The surface we are looking at belongs to a toxin from Coriobacteriales, or possibly one domain of it. Its strands present a hydrophobic patch of methionine, leucine, tyrosine and isoleucine. Around that patch lie an arginine, several acidic side chains and an acidic loop. Our binder is a nanobody, and we number residues sequentially along each chain, without an antibody scheme.

Here is the target: MVKVHDRVTKRHPELSVAGIRRAWDNRVAMALRETSEQDFYIAIGFDDRGRELEMVSVVEDDGTILIFHAMTPPSKKTLFELGIRGGSR

And here is the starting nanobody: QVQLVESGGGLVQAGGSLRLSCAASGFTGSIALAAWYRQAPGKEREWVAAINGRDGGTRYADSVKGRFTISRDNAKNTVYLQMNSLKPEDTAVYYCNVWIKLPSGLVYDYWGQGTQVTVSA

The predicted pose of the binder on its target:
């Protein structure tokens, strides 16, 4: 199951849970960010209104994919890390 | 190109066992995460089990905990689901989902075609 942390939509009231889940399900790019404690997955996708979202998730112990960060537009750092710009711009 | 081939499904009586396999080929890099999902007729696809590619940690849905075991064989790039003490409610099409990390650091997920498991009373 894909869940969106409550604080994501509190911080970004223009985003909806359903839109974020749709962007995750239709990811155009994703990368693994390894940390000492757990793995984070950074992804780019489009919500149901066509907005490009950056998202960060973790896989919880019950198999839930928890999206705890989402924003639009994606940061330049995220686009560069995922190679979506491919060094353009 | 990445291919996932699922096998091991079939018809089994309640209390029986099956072992599902998901053989991954055609990639460079590593498996970051592998998971099994299932979908019964008229129901949404549900997560069953997962294995972390980095540390080998396993996770299970409560409905299968203690009966199912996920594992992998790195030499064969194959993920397994050992299903013991099977029940009629385990009847579903089972899908493997494999997240592959390329040397670039990019991650792509792939789905198998599904294998039918039918558990008779």
């Amino acid at each position: 199951m894909v869940k969106v942390h409550d604080r994501v939509t509190k911080r970004h009231p223009e985003l909806s849970v359903a839109g974020i889940r749709r962007a995750w399900d239709n990811r155009v790019a994703m990368a693994l960010r390894e940390t000492s404690e757990q793995d984070f997955y950074i992804a780019i996708g489009f919500d149901d209104r066509g907005r490009e979202l950056e998202m960060v998730s973790v896989v919880e112990d019950d198999g839930t994919i928890l999206i705890f960060h989402a924003m639009t537009p994606p940061s330049k750092k995220t686009l560069f890390e995922l190679g979506i710009r491919g060094g353009s711009r | 190109q990445v291919q996932l081939v699922e096998s091991g499904g079939g018809l089994v009586q309640a209390g029986g066992s099956l072992r599902l396999s998901c053989a991954a080929s055609g990639f460079t890099g590593s498996i970051a995460l592998a998971a099994w999902y299932r979908q019964a007729p008229g129901k949404e696809r549900e997560w069953v089990a997962a294995i972390n590619g980095r540390d080998g940690g396993t996770r299970y849905a409560d409905s299968v905990k203690g009966r199912f075991t996920i594992s992998r064989d790195n030499a064969k790039n194959t993920v397994y689901l050992q299903m013991n003490s099977l029940k009629p409610e385990d009847t579903a099409v089972y899908y493997c989902n494999v997240w592959i990390k390329l040397p670039s650091g990019l991650v792509y997920d792939y789905w198998g075609q599904g294998t039918q498991v039918t558990v008779s009373a």

Every structure and binding effect here comes from computation rather than measurement. We compare each mutant with its parent, the best design so far.

## Mutant 1: W99L

We begin in CDR3 with W99L, which the prediction classes as affinity-reducing. The binder's Trp99 rests against target Met30, Tyr41 and Ile65, while the leucine mutant cannot be placed reliably. Leucine is presumably too small to cover this patch, and we keep the parent.

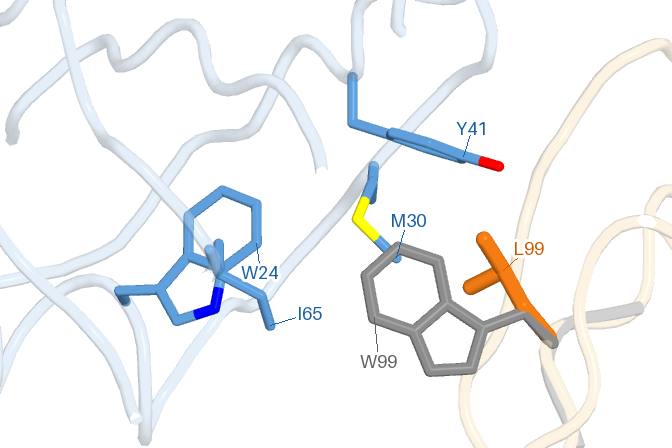
W99L overlaid on the parent's pose, with the old side chain gray, the new one orange, and target Trp24, Met30, Tyr41 and Ile65 blue. Only one of the repeated predictions is pictured each time, with dashes for its possible hydrogen bonds; some don't hold up in repeat predictions, and the text doesn't count them.

## Mutant 2: L106N and D109N

The sequence containing L106N and D109N, both in CDR3, is predicted to bind more loosely. In the parent, Leu106 touches target Leu82, and Asp109 forms a salt bridge with target Arg27. The mutant's pose is uncertain. Losing the hydrophobic contact, the charge pair or both could be responsible, and neither mutation stays.

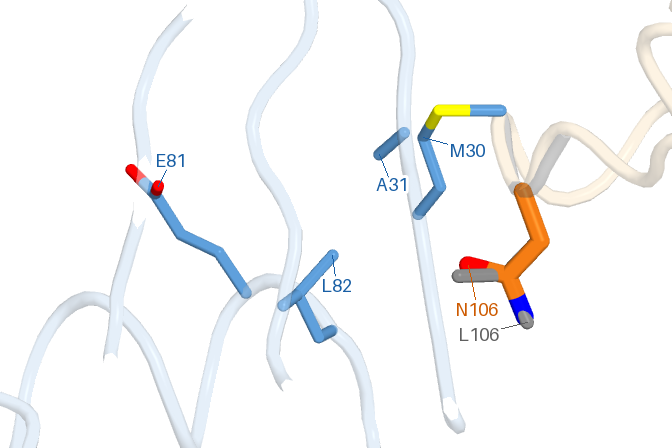
L106N overlaid on the parent's pose, near target Met30, Ala31, Glu81 and Leu82.

## Mutant 3: R54Y and D109F

R54Y with D109F probably impairs binding, according to the prediction. In CDR2, Arg54 lies against target Glu34 and pairs with target Asp39. The two aromatic replacements remove the charges for that bridge and the one to target Arg27, and no dependable pose emerges. We cannot divide the blame, and we drop both.

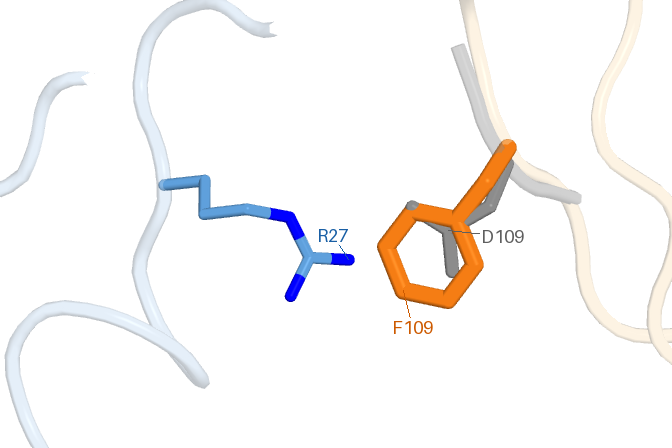
D109F overlaid on the parent's pose, beside target Arg27.

## Mutant 4: D55N and L106M

For the binder carrying D55N and L106M, predicted association is favored over the parent. In CDR2, Asp55 has no lasting contact, whereas Asn55 hydrogen-bonds to target Asp61, although the binder's Arg59 loses its bridge to that residue. Met106 trades leucine's packing against target Leu82 for glancing contacts with target Met30, Ala31, Glu81 and Leu82. Removing a negative charge beside an acidic loop may help, but neither mutation is tested alone. This is our new parent.

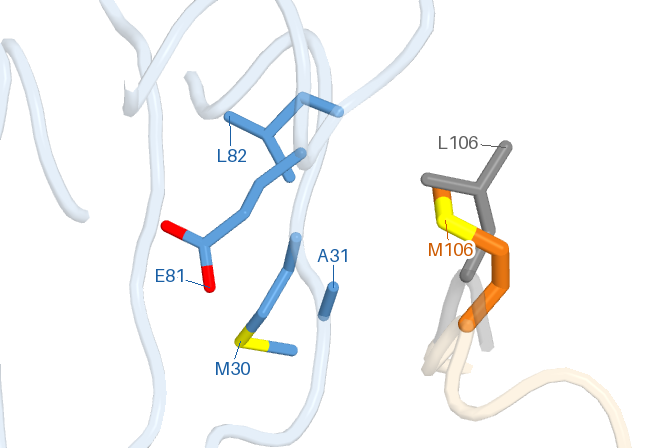
L106M among target Met30, Ala31, Glu81 and Leu82.

## Mutant 5: L102A

With L102A, the computed affinity rises. Neither leucine nor alanine at this CDR3 position keeps steady contact with the target, so the contacts don't explain the gain. We carry Ala102 forward.

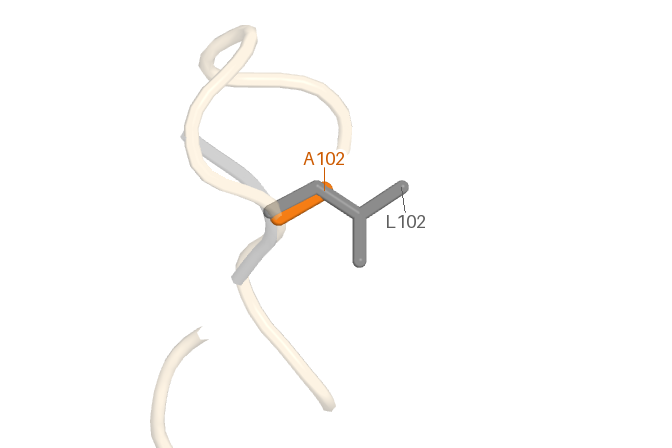
L102A, with no target residue near enough to draw.

## Mutant 6: G105N and M106R

The binder bearing G105N and M106R is expected to stick about as well as the parent. In CDR3, Asn105 keeps glycine's backbone hydrogen bond to target Leu32 and adds packing against it. Arg106 exchanges methionine's packing against target Leu82 for hydrogen bonds to the target backbone at Met30 and Leu82. The effects may be small or may cancel, and the parent stays.

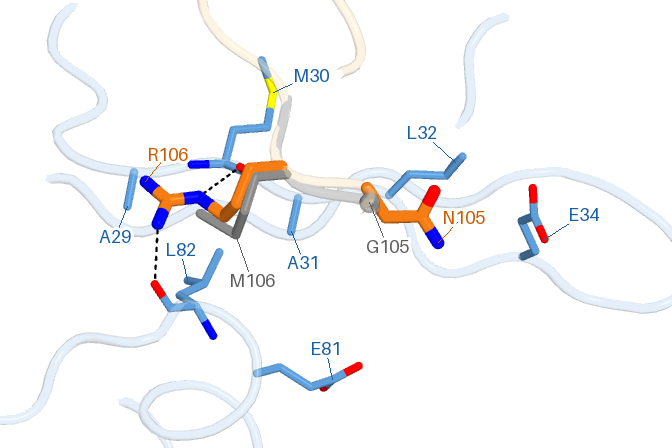
G105N and M106R, with target residues including Met30, Leu32 and Leu82.

## Mutant 7: N55S and G105P

The next mutant, N55S with G105P, is predicted to be affinity-neutral. The binder's Ser55 still hydrogen-bonds to target Asp61, now at the backbone, and leans against it. Pro105 preserves the backbone bond to target Leu32. Elsewhere, binder Asn52 meets target Asp61 and binder Lys101 pairs with target Asp39. Extra contacts, then, need not make a better design, and we adopt neither mutation.

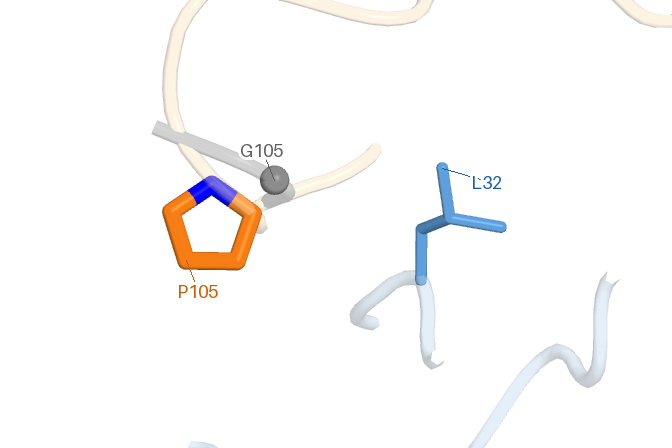
G105P beside target Leu32.

## Mutant 8: N55G and D109E

The sequence containing N55G and D109E is modelled as binding far more loosely. The binder's Gly55 loses the hydrogen bond to target Asp61, while Glu109 still pairs with target Arg27. The whole pose shifts: binder Trp47 and Arg59 gain contacts around the acidic loop, but CDR1's Ala32 leaves target Tyr41, and its neighbor Leu33 leaves target Gly63 and Ile65. The lost anchor or the longer acid could be displacing the nanobody, so we keep the parent.

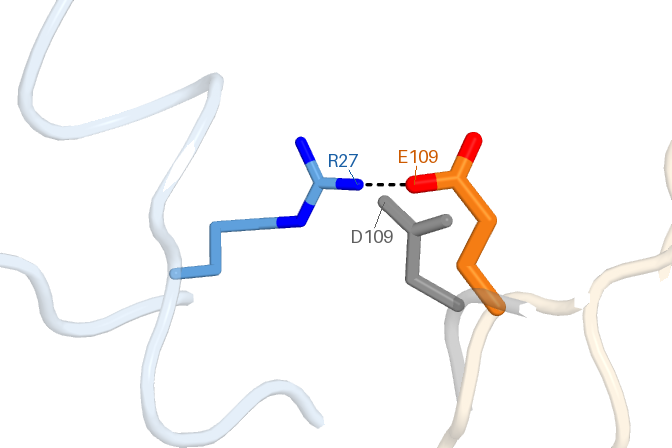
D109E beside target Arg27.

## Mutant 9: M106R

M106R alone is predicted to impair binding. The binder's Arg106 again bonds to the backbone of target Met30 and Leu82, and touches target Ala31, but this apparently fails to repay the lost hydrophobic packing against Leu82. Looking back, we can infer that G105N offsets this cost in mutant 6. Met106 stays.

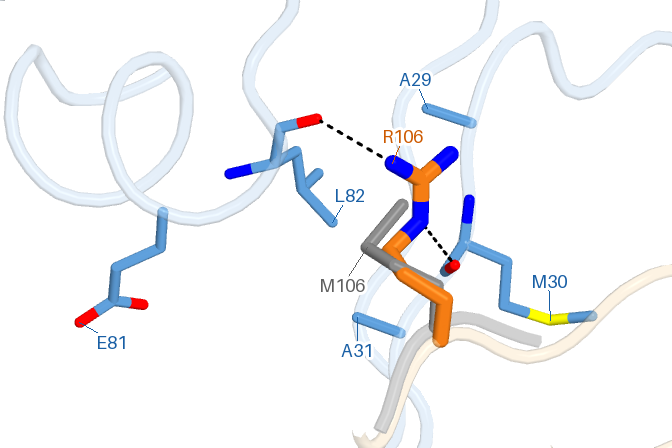
M106R with target Ala29, Met30, Ala31, Glu81 and Leu82.

## Mutant 10: W99Y

For the binder carrying W99Y, computed association is disfavored relative to the parent. By now its Trp99 contacts target Trp24, Met30, Tyr41, Val59 and Ile65. Tyrosine hydrogen-bonds to Trp24 but no longer nestles against it or Val59. Binder Ala32 also leaves target Tyr41, while binder Arg54 gains packing against target Asp39. As with leucine, the smaller side chain seems to fill the patch less well, and we keep tryptophan.

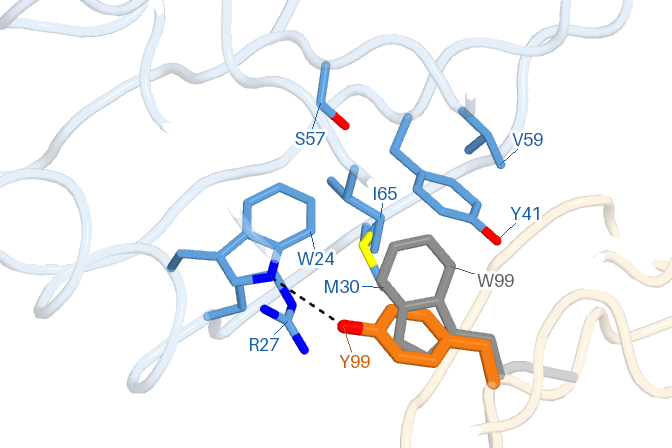
W99Y among target residues including Trp24, Met30, Tyr41, Val59 and Ile65.

## Mutant 11: N55K and G105N

With N55K and G105N, the predicted affinity rises. The binder's Lys55 lies against target Asp61 in place of the hydrogen bond, and Asn105 again adds packing to its backbone bond with target Leu32. Binder Asn52 and Arg54 gain packing against target Asp61 and Asp39 respectively, while binder Ala32 loses target Tyr41. Mutants 6 and 9 suggest that Asn105 contributes, and lysine may also suit the acidic loop. Both go forward.

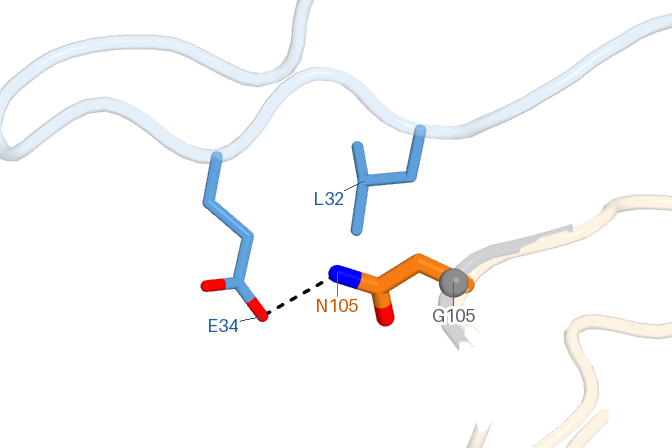
G105N with target Leu32 and Glu34.

## Mutant 12: R59S

The binder bearing R59S is expected to stick better than the parent. In CDR2, Arg59 now forms a salt bridge with target Asp62, but sits near the target's positively charged Lys3. Serine gives up the bridge, keeps the packing and backbone bond with Asp62, and adds a hydrogen bond to that residue's backbone. Relief from repulsion, together with the new bond, plausibly outweighs the loss. This becomes the parent.

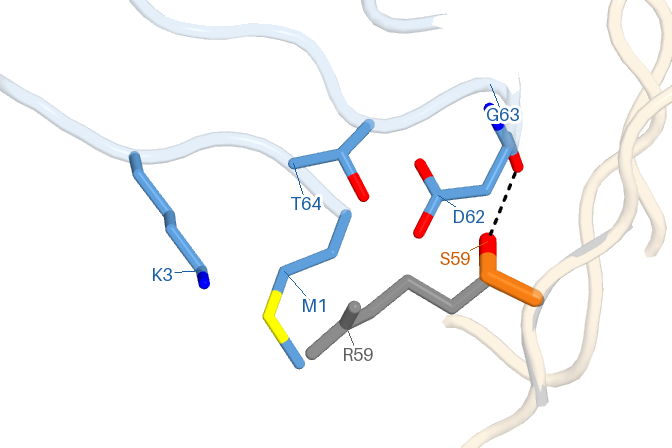
R59S with target Met1, Lys3, Asp62, Gly63 and Thr64.

## Mutant 13: G56N

G56N probably makes no difference to modelled binding. Glycine and asparagine at this CDR2 position both only graze target Asp61, and we keep the parent.

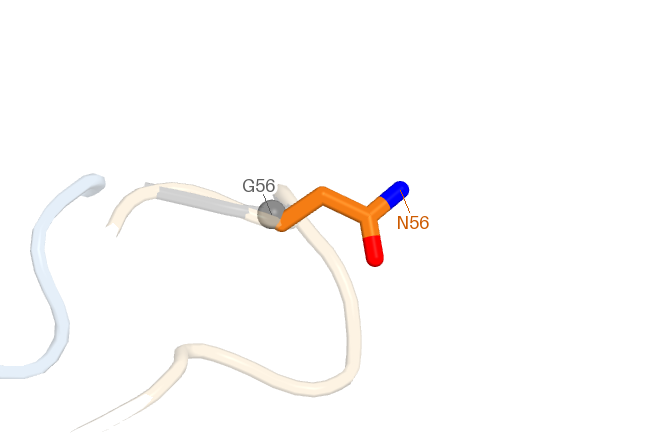
G56N, with no target residue close enough to show.

## Mutant 14: G56H

For the binder carrying G56H, predicted association is on par with the parent. Histidine, like glycine, merely brushes target Asp61, suggesting that this side chain has little to do at the interface. Glycine stays.

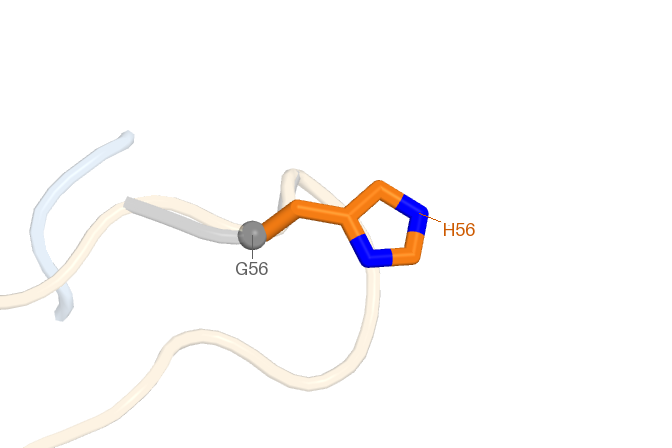
G56H, with no target residue within drawing range.

## Mutant 15: R54K

With R54K, the computed affinity stays about where it was. The binder's Arg54 bridges to target Glu34 and Asp39 and rests against the latter, while lysine keeps only the Asp39 bridge. A positive charge reaching Asp39 may be enough. We retain arginine.

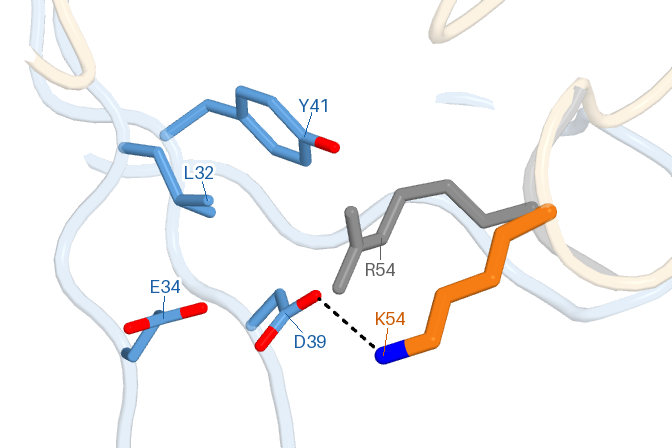
R54K with target Leu32, Glu34, Asp39 and Tyr41.

## Mutant 16: G57A and N105D

The binder bearing G57A and N105D is predicted to stick far worse than the parent. In CDR2, Ala57 touches target Asp61 but loses glycine's backbone hydrogen bond to it, even as binder Lys55 gains a salt bridge there. Asp105 keeps asparagine's contacts with target Leu32 but brings negative charge toward a surface bearing Glu34. Backbone strain, repulsion or both could explain the loss, and we take neither mutation.

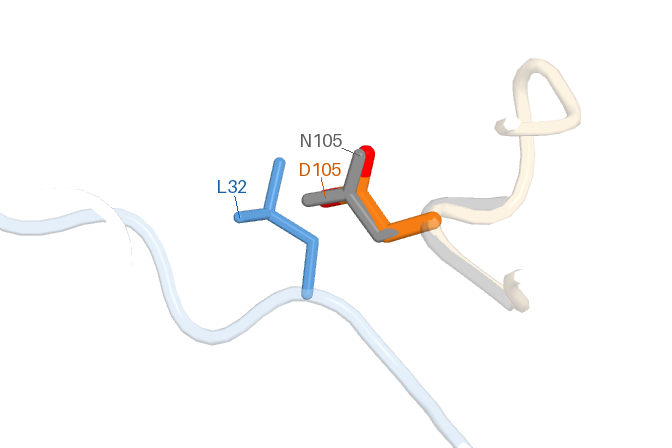
N105D beside target Leu32.

## The resulting design

The best design is mutant 12, which differs from the start by D55K, R59S, L102A, G105N and L106M. It is predicted to bind far better than the starting nanobody, with a confidently modelled interface.

Here is its sequence: QVQLVESGGGLVQAGGSLRLSCAASGFTGSIALAAWYRQAPGKEREWVAAINGRKGGTSYADSVKGRFTISRDNAKNTVYLQMNSLKPEDTAVYYCNVWIKAPSNMVYDYWGQGTQVTVSA

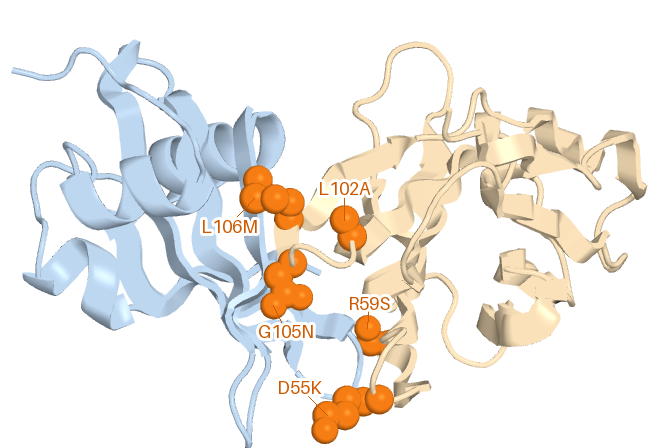
The final complex, with the target pale blue, the binder pale orange and the side chains that differ from the start as orange spheres.

So what does this target want? In CDR3, the predictions favor tryptophan at 99 on the hydrophobic patch and a hydrophobic side chain at 106 against target Leu82. Binder Asn105 and Val107 hold the target's strand at Leu32 and Met30 through backbone bonds and packing. Asp109 pairs with target Arg27, although we only ever change it alongside another position. Alanine is preferred to leucine at 102, for reasons we cannot see.

In CDR2, they favor a positive charge at 54 facing target Asp39, a neutral polar or positive residue at 55, and serine at 59. Gly57 bonds to the acidic loop's backbone, while position 56 tolerates both replacements tried.

The predictions argue against shrinking the binder's Trp99 or placing arginine at 59 or 106. Above all, they disfavor two modest-looking pairs: N55G with D109E, and G57A with N105D.